# Shaping a minibinder for a Pandoraea MarR family regulator

Target sequence: MPSSKATDAAPTSSALSAATAASAEPVHKRSKTRRAIQRTKRLDIRLKRVYDAPDPADGQRVLADRLWPRGLAKAKANIDFWAKDVTPSTALRQWFHQHPEQFDEFRQRFLDELALLDADRNAMLADLRERLATGPVTLLTAAHRLEDDDTHTHLHVLRDFLESH

Starting minibinder, 87 residues: NELEELYERYQRLKRAFEEIVEEALERGANPVEYLEKQFREMLEEVGPDFFEEVIQEVLLEQFPDDFEEFEAEFERFYEIFDAFLRR

The target is a MarR family transcriptional regulator from Pandoraea, possibly just one domain of it. The site combines a helical patch (T90 through W95, plus K74 and R109) with loop residues R66, L67, W68, R70, L72, A73, W82, K84 and H99.

Every structure and binding outcome here comes from prediction, with no experimental measurement behind it. Each mutant is compared with the parent sequence, meaning the best design so far. All mutations are in the binder.

## Across the binding face

What happens with E53N and Q56E, both in helix 3?

Prediction: The pair is predicted to be harmful. In the parent, E53 forms a salt bridge with target R93 and a hydrogen bond with T90. Q56 bonds to the backbone of target W68, and both binder residues rest against target L67. The mutant has no reliable pose. Asparagine lacks the charge for a salt bridge and glutamate lacks an amide donor, so either could be responsible.

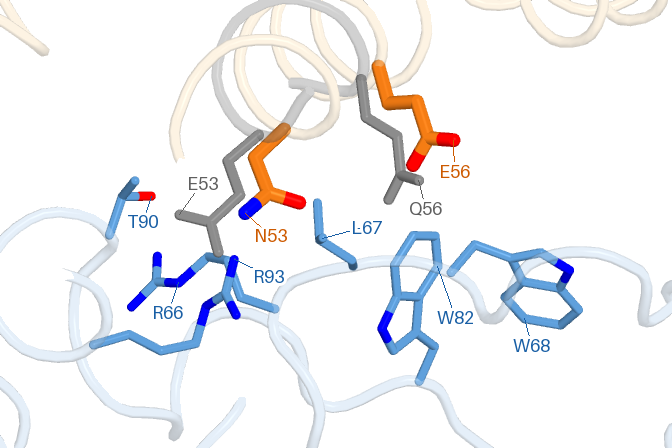
E53N and Q56E overlaid on the earlier pose near target L67, W68 and R93, with old side chains gray, new ones orange and target residues blue. Here and below, any dashes link polar atoms that lie close in one sampled model; the description keeps to bonds found in a majority of the models.

How do E2Q and Y10W fare in helix 1?

Prediction: This mutant is a poorer predicted binder. E2 lies against target W95 and hydrogen-bonds to H99, while Y10 touches target T90. With the charge removed and the ring enlarged, the binder cannot be placed confidently. The two effects cannot be separated.

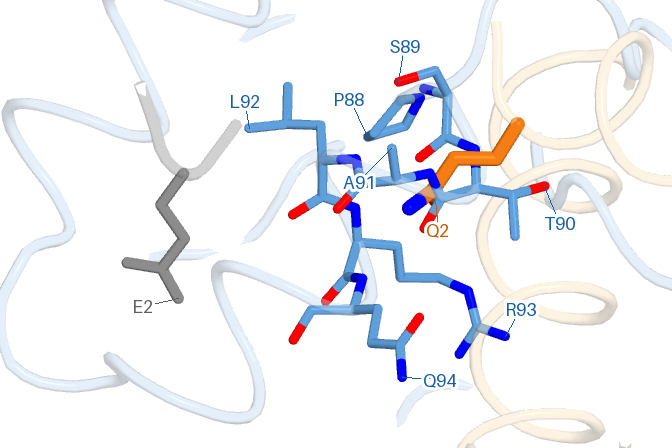
E2Q overlaid on the earlier pose, with target P88 through Q94.

What does F50S do in the loop before helix 3?

Prediction: The mutant is inferior by the score. F50 covers target T90 and Q94, whereas the serine version finds no dependable pose. A small polar side chain probably cannot replace the ring's packing surface.

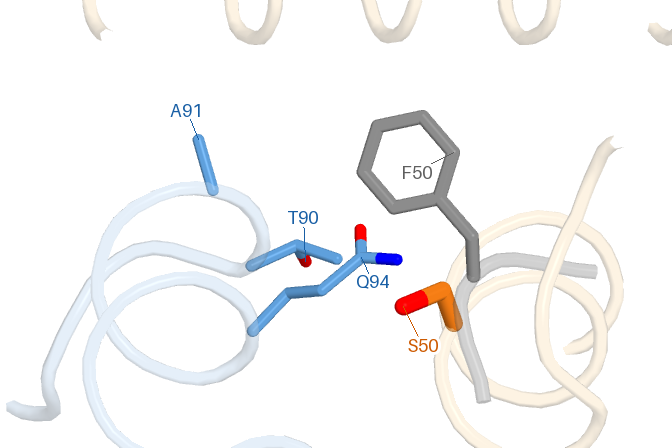
F50S overlaid on the earlier pose beside target T90, A91 and Q94.

What about L60E in helix 3 with E71L in helix 4?

Prediction: Together they make a poorer predicted binder, with an uncertain pose. L60 normally sits against target W82 and K84, and E71 hydrogen-bonds to the backbone of target K74. One mutation puts charge on a packing surface and the other removes a hydrogen-bonding group. Either may be costly.

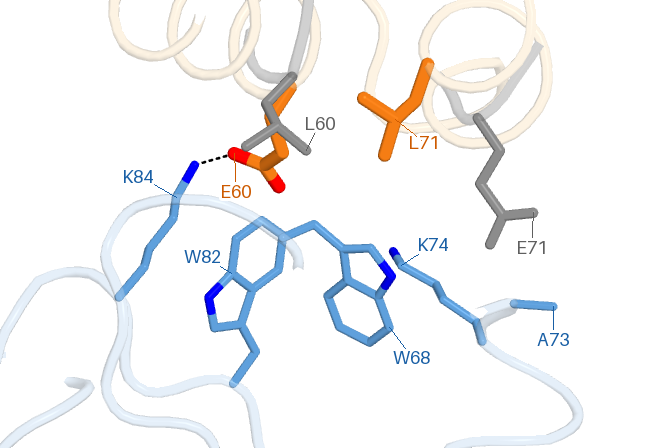
L60E and E71L with target W68, A73, K74, W82 and K84.

How does F77L in helix 4 compare?

Prediction: It is predicted to be harmful. F77 has no consistent contact with the target, yet the mutant lacks a convincing pose. The contacts do not explain this, though the ring might support the binder's own fold.

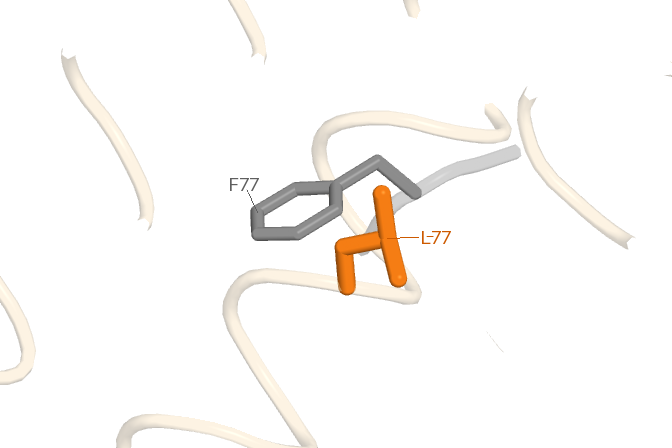
F77L, with no target residue close enough to draw.

What follows from E2R in helix 1?

Prediction: By the score, the mutant is inferior. The parent's contacts with target W95 and H99 give way to an uncertain pose. Arginine is longer and oppositely charged, and may be a poor partner for the histidine. Both mutants that replace E2 are consistent with a preference for an acid here.

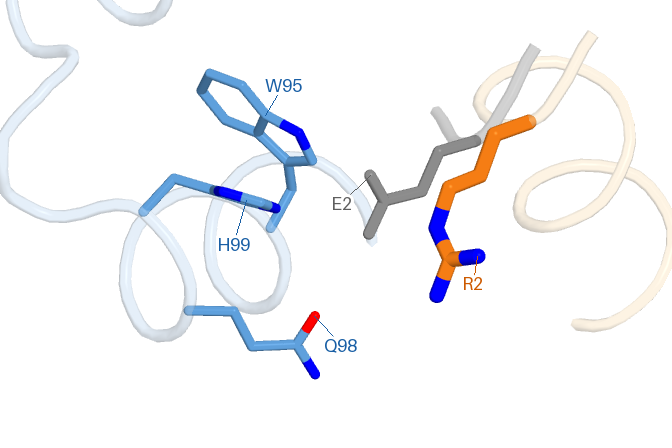
E2R overlaid on the earlier pose near target W95, Q98 and H99.

## Binder helices 1 and 3

What happens with L6I in helix 1 and E52P in helix 3?

Prediction: The pair is predicted to be helpful, and this mutant becomes the parent sequence. I6 keeps leucine's contacts with target A91 and W95, while P52 loses glutamate's steady contact with target L67. Binder E75 gains a salt bridge to target R70, and E71 reaches target A73. Packing fades between binder F50, L60 and F70 and target T90, K84 and W68, respectively. Proline may steady the start of helix 3, but neither mutation can be credited alone.

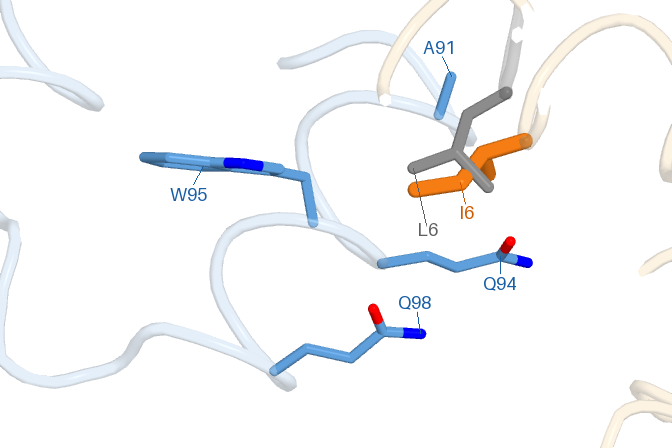
L6I beside target A91, Q94, W95 and Q98.

How do Y7R in helix 1 and E53L in helix 3 fare?

Prediction: They yield a poorer predicted binder. In the parent, Y7 touches target A91, and E53 pairs with target R93, bonds to Q94 and lies against L67 and T90. The mutant has no trustworthy pose. Losing the salt bridge is a plausible cause, although both replacements of E53 come with a second mutation.

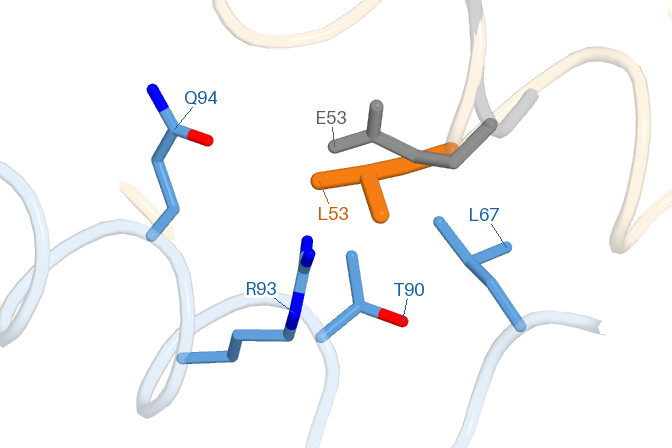
E53L with target L67, T90, R93 and Q94.

What does L3I do in helix 1?

Prediction: The mutant is superior by the score and is carried forward. Leucine touches target A91, L92, W95 and R109, and isoleucine keeps all but L92. Its branched shape may fit this largely nonpolar patch more snugly.

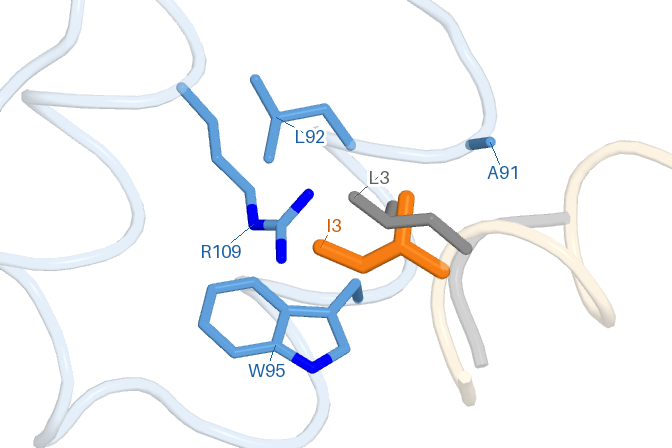
L3I among target A91, L92, W95 and R109.

What about I3V at the same position?

Prediction: Valine is predicted to be harmful, so I3 stays. V3 keeps target W95 and R109 but trades A91 for L92, and binder F51 replaces F50 against target Q94. Taken together, the three residues suggest that this position favors isoleucine's combination of size and branching near the backbone.

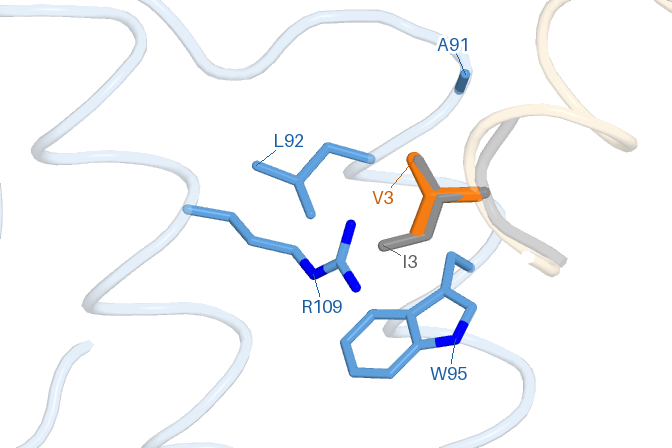
I3V among target A91, L92, W95 and R109.

How does Q62L in helix 3 compare?

Prediction: It gives a better predicted binder and the next parent sequence. Neither side chain steadily touches the target, so the effect is presumably indirect. Binder Q56 gains a hydrogen bond to the backbone of target R66 and shifts its packing from W68 to W82, while P52 meets target L67. Binder Y7 and E68 lose touch with target A91 and K74, respectively.

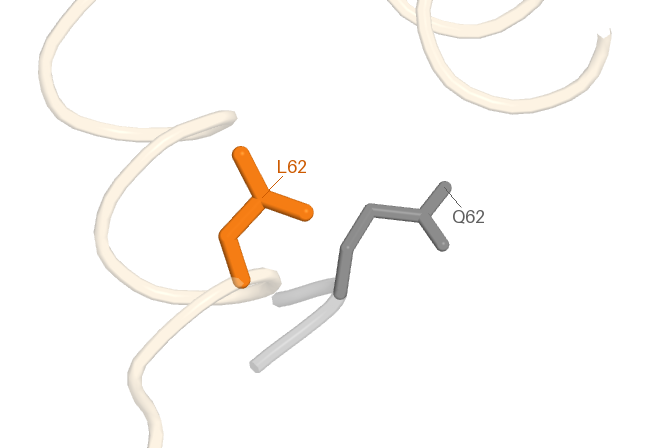
Q62L with the old binder overlaid on the new pose and no target residue close enough to draw.

## Loops and the side chains facing them

What follows from F70R in helix 4?

Prediction: This mutation is predicted to be harmful. Binder F70 lies against target W68, but arginine makes no steady contact and the pose moves. Among other rearrangements, binder P52 leaves target L67 and Q56 loses its bond to target R66. A flexible, charged chain seems a poor substitute for the ring.

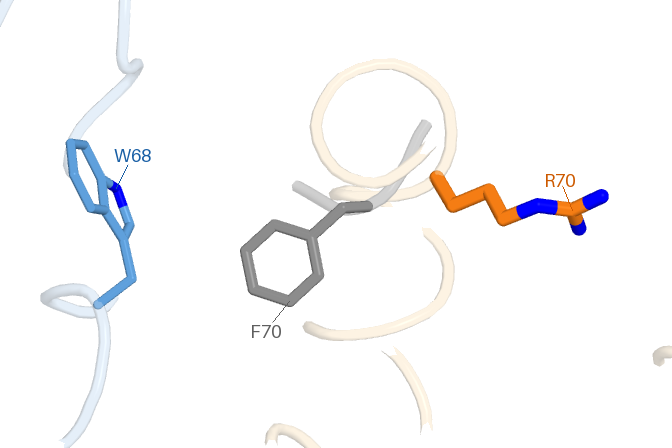
Binder F70R beside target W68.

What happens with Y10K in helix 1 and Y78R in helix 4?

Prediction: The result is a far poorer predicted binder, with no reliable pose. The tyrosines rest against target T90 and R70, respectively. Both rings give way to positive charges, and binder R78 could repel target R70, but the pairing leaves the cause open.

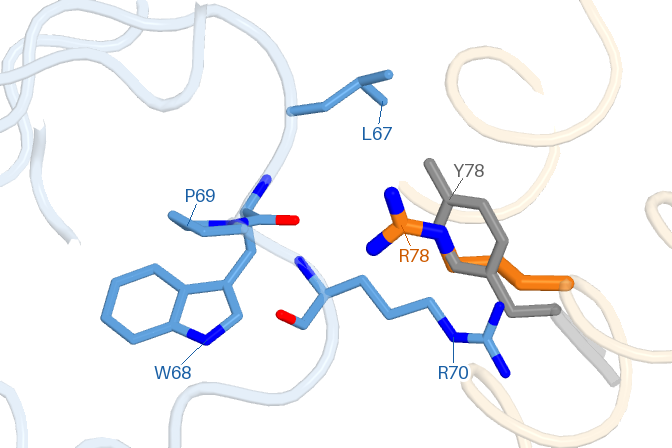
Y78R overlaid on the earlier pose near target L67, W68, P69 and R70.

How do L60F in helix 3 and F70M in helix 4 fare?

Prediction: The double mutant is inferior by the score. F60 keeps target W82 but loses K84, and M70 has no steady contact with target W68. Binder E57 loses its salt bridge to target K84, while Q56 gives up target R66 and W82 and packs against W68. Extra bulk at 60 or the missing ring at 70 could be responsible.

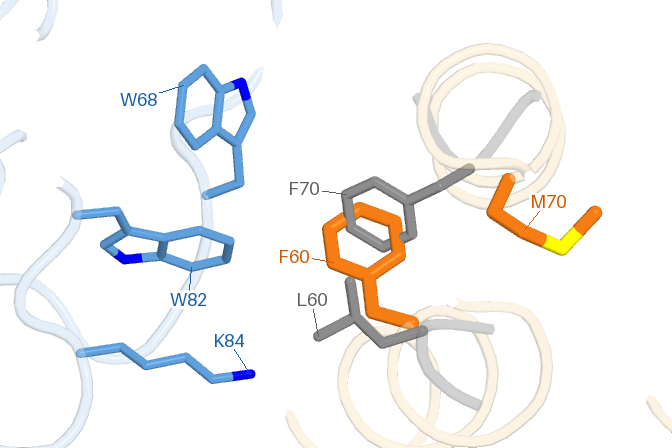
L60F and F70M with target W68, W82 and K84.

What does F70W do in helix 4?

Prediction: Tryptophan is predicted to be helpful and joins the parent sequence. Like phenylalanine, it touches target W68, and its broader ring may cover that residue better. An aromatic preference would also fit the loss of this contact with arginine and methionine.

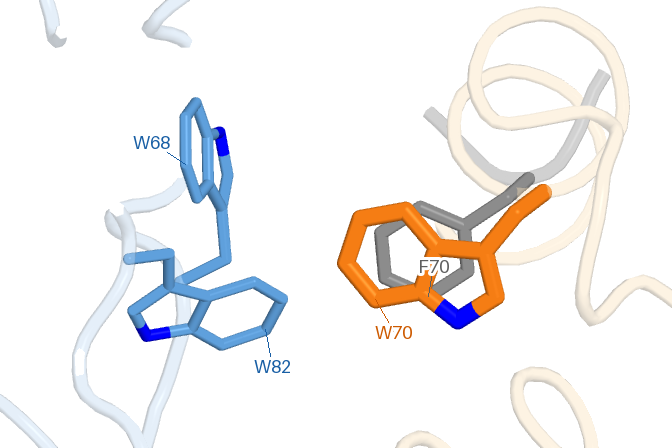
Binder F70W with target W68 and W82.

What about Q56R in helix 3?

Prediction: The mutant is far inferior by the score. Q56 hydrogen-bonds to the backbone of target R66 and W68 while nestling against L67 and W82. With arginine, no confident placement emerges. These backbone bonds probably depend on a neutral amide of the right length, which neither arginine nor the earlier glutamate supplies.

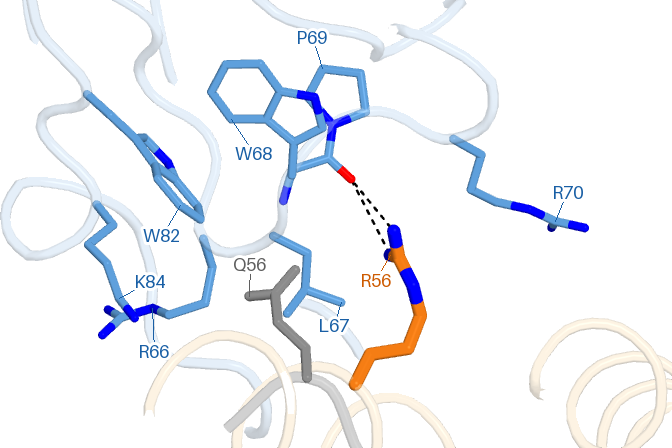
Q56R near target R66, L67, W68 and W82.

How does E75W in helix 4 compare?

Prediction: It is predicted to be very harmful. W75 packs against target W68 and R70 but gives up glutamate's salt bridge to R70. The pose moves, and binder I3 loses target A91. Added packing apparently cannot make up for the lost charge pair and the displacement.

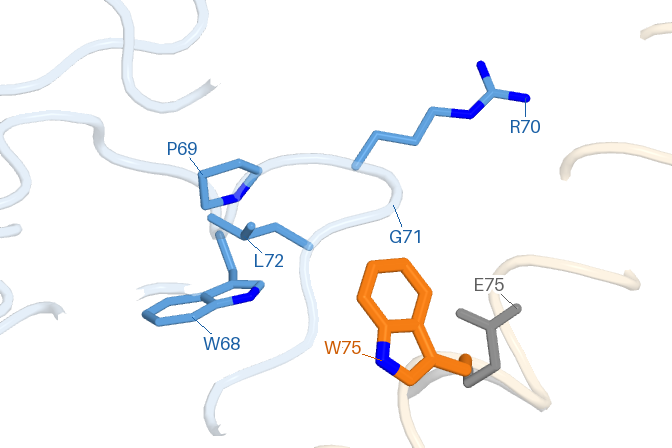
E75W with the old binder overlaid on the new pose, near target W68 through L72.

What follows from D49E in the loop before helix 3?

Prediction: This mutant is a much poorer predicted binder. Neither acid makes a steady target contact, so the contacts offer no explanation. The shorter aspartate may help shape the binder's loop.

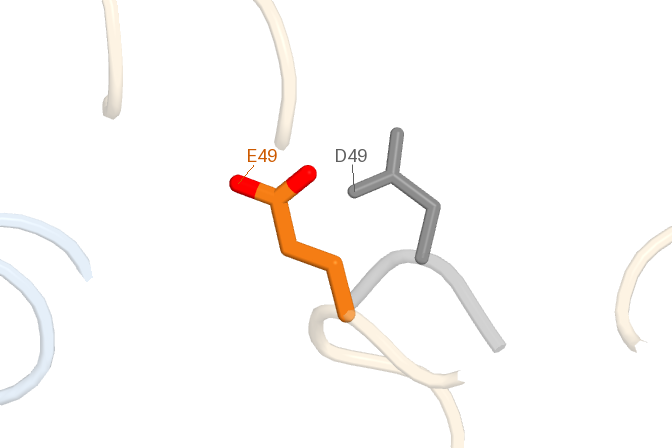
D49E, with no target residue close enough to draw.

## The whole interface

The best design overall carries L3I, L6I, E52P, Q62L and F70W. It is a far better predicted binder than the starting design, and its interface is modelled with confidence.

Final sequence: NEIEEIYERYQRLKRAFEEIVEEALERGANPVEYLEKQFREMLEEVGPDFFPEVIQEVLLELFPDDFEEWEAEFERFYEIFDAFLRR

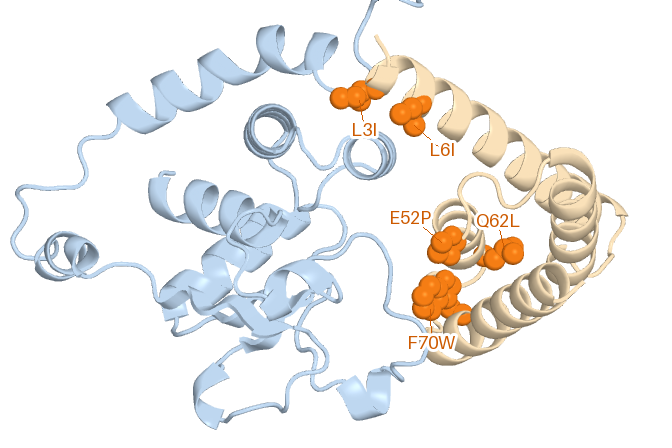
The final complex, with the target pale blue, the binder pale orange and side chains that differ from the start shown as orange spheres.

Against the target's helical patch, the predictions favor branched nonpolar side chains, with binder I3 and I6 on target A91 and W95. They also favor keeping binder Y10 on target T90, F50 on target Q94 and E2 bonded to target H99.

Along the target's loops, they favor the amide of binder Q56 against the backbone and a large aromatic at binder position 70 on target W68. Binder L60 and F67 pack against target W82, and Y78 against target R70. Acids meet the site's basic residues: binder E53 pairs with target R93, E57 with target K84, and E75 and D82 with target R70.

The predictions disfavor arginine at binder positions 2, 56 and 70, valine at 3, serine at 50 and tryptophan at 75. They also favor keeping binder D49, L62 and F77, where even a modest change can matter without any steady contact with the target.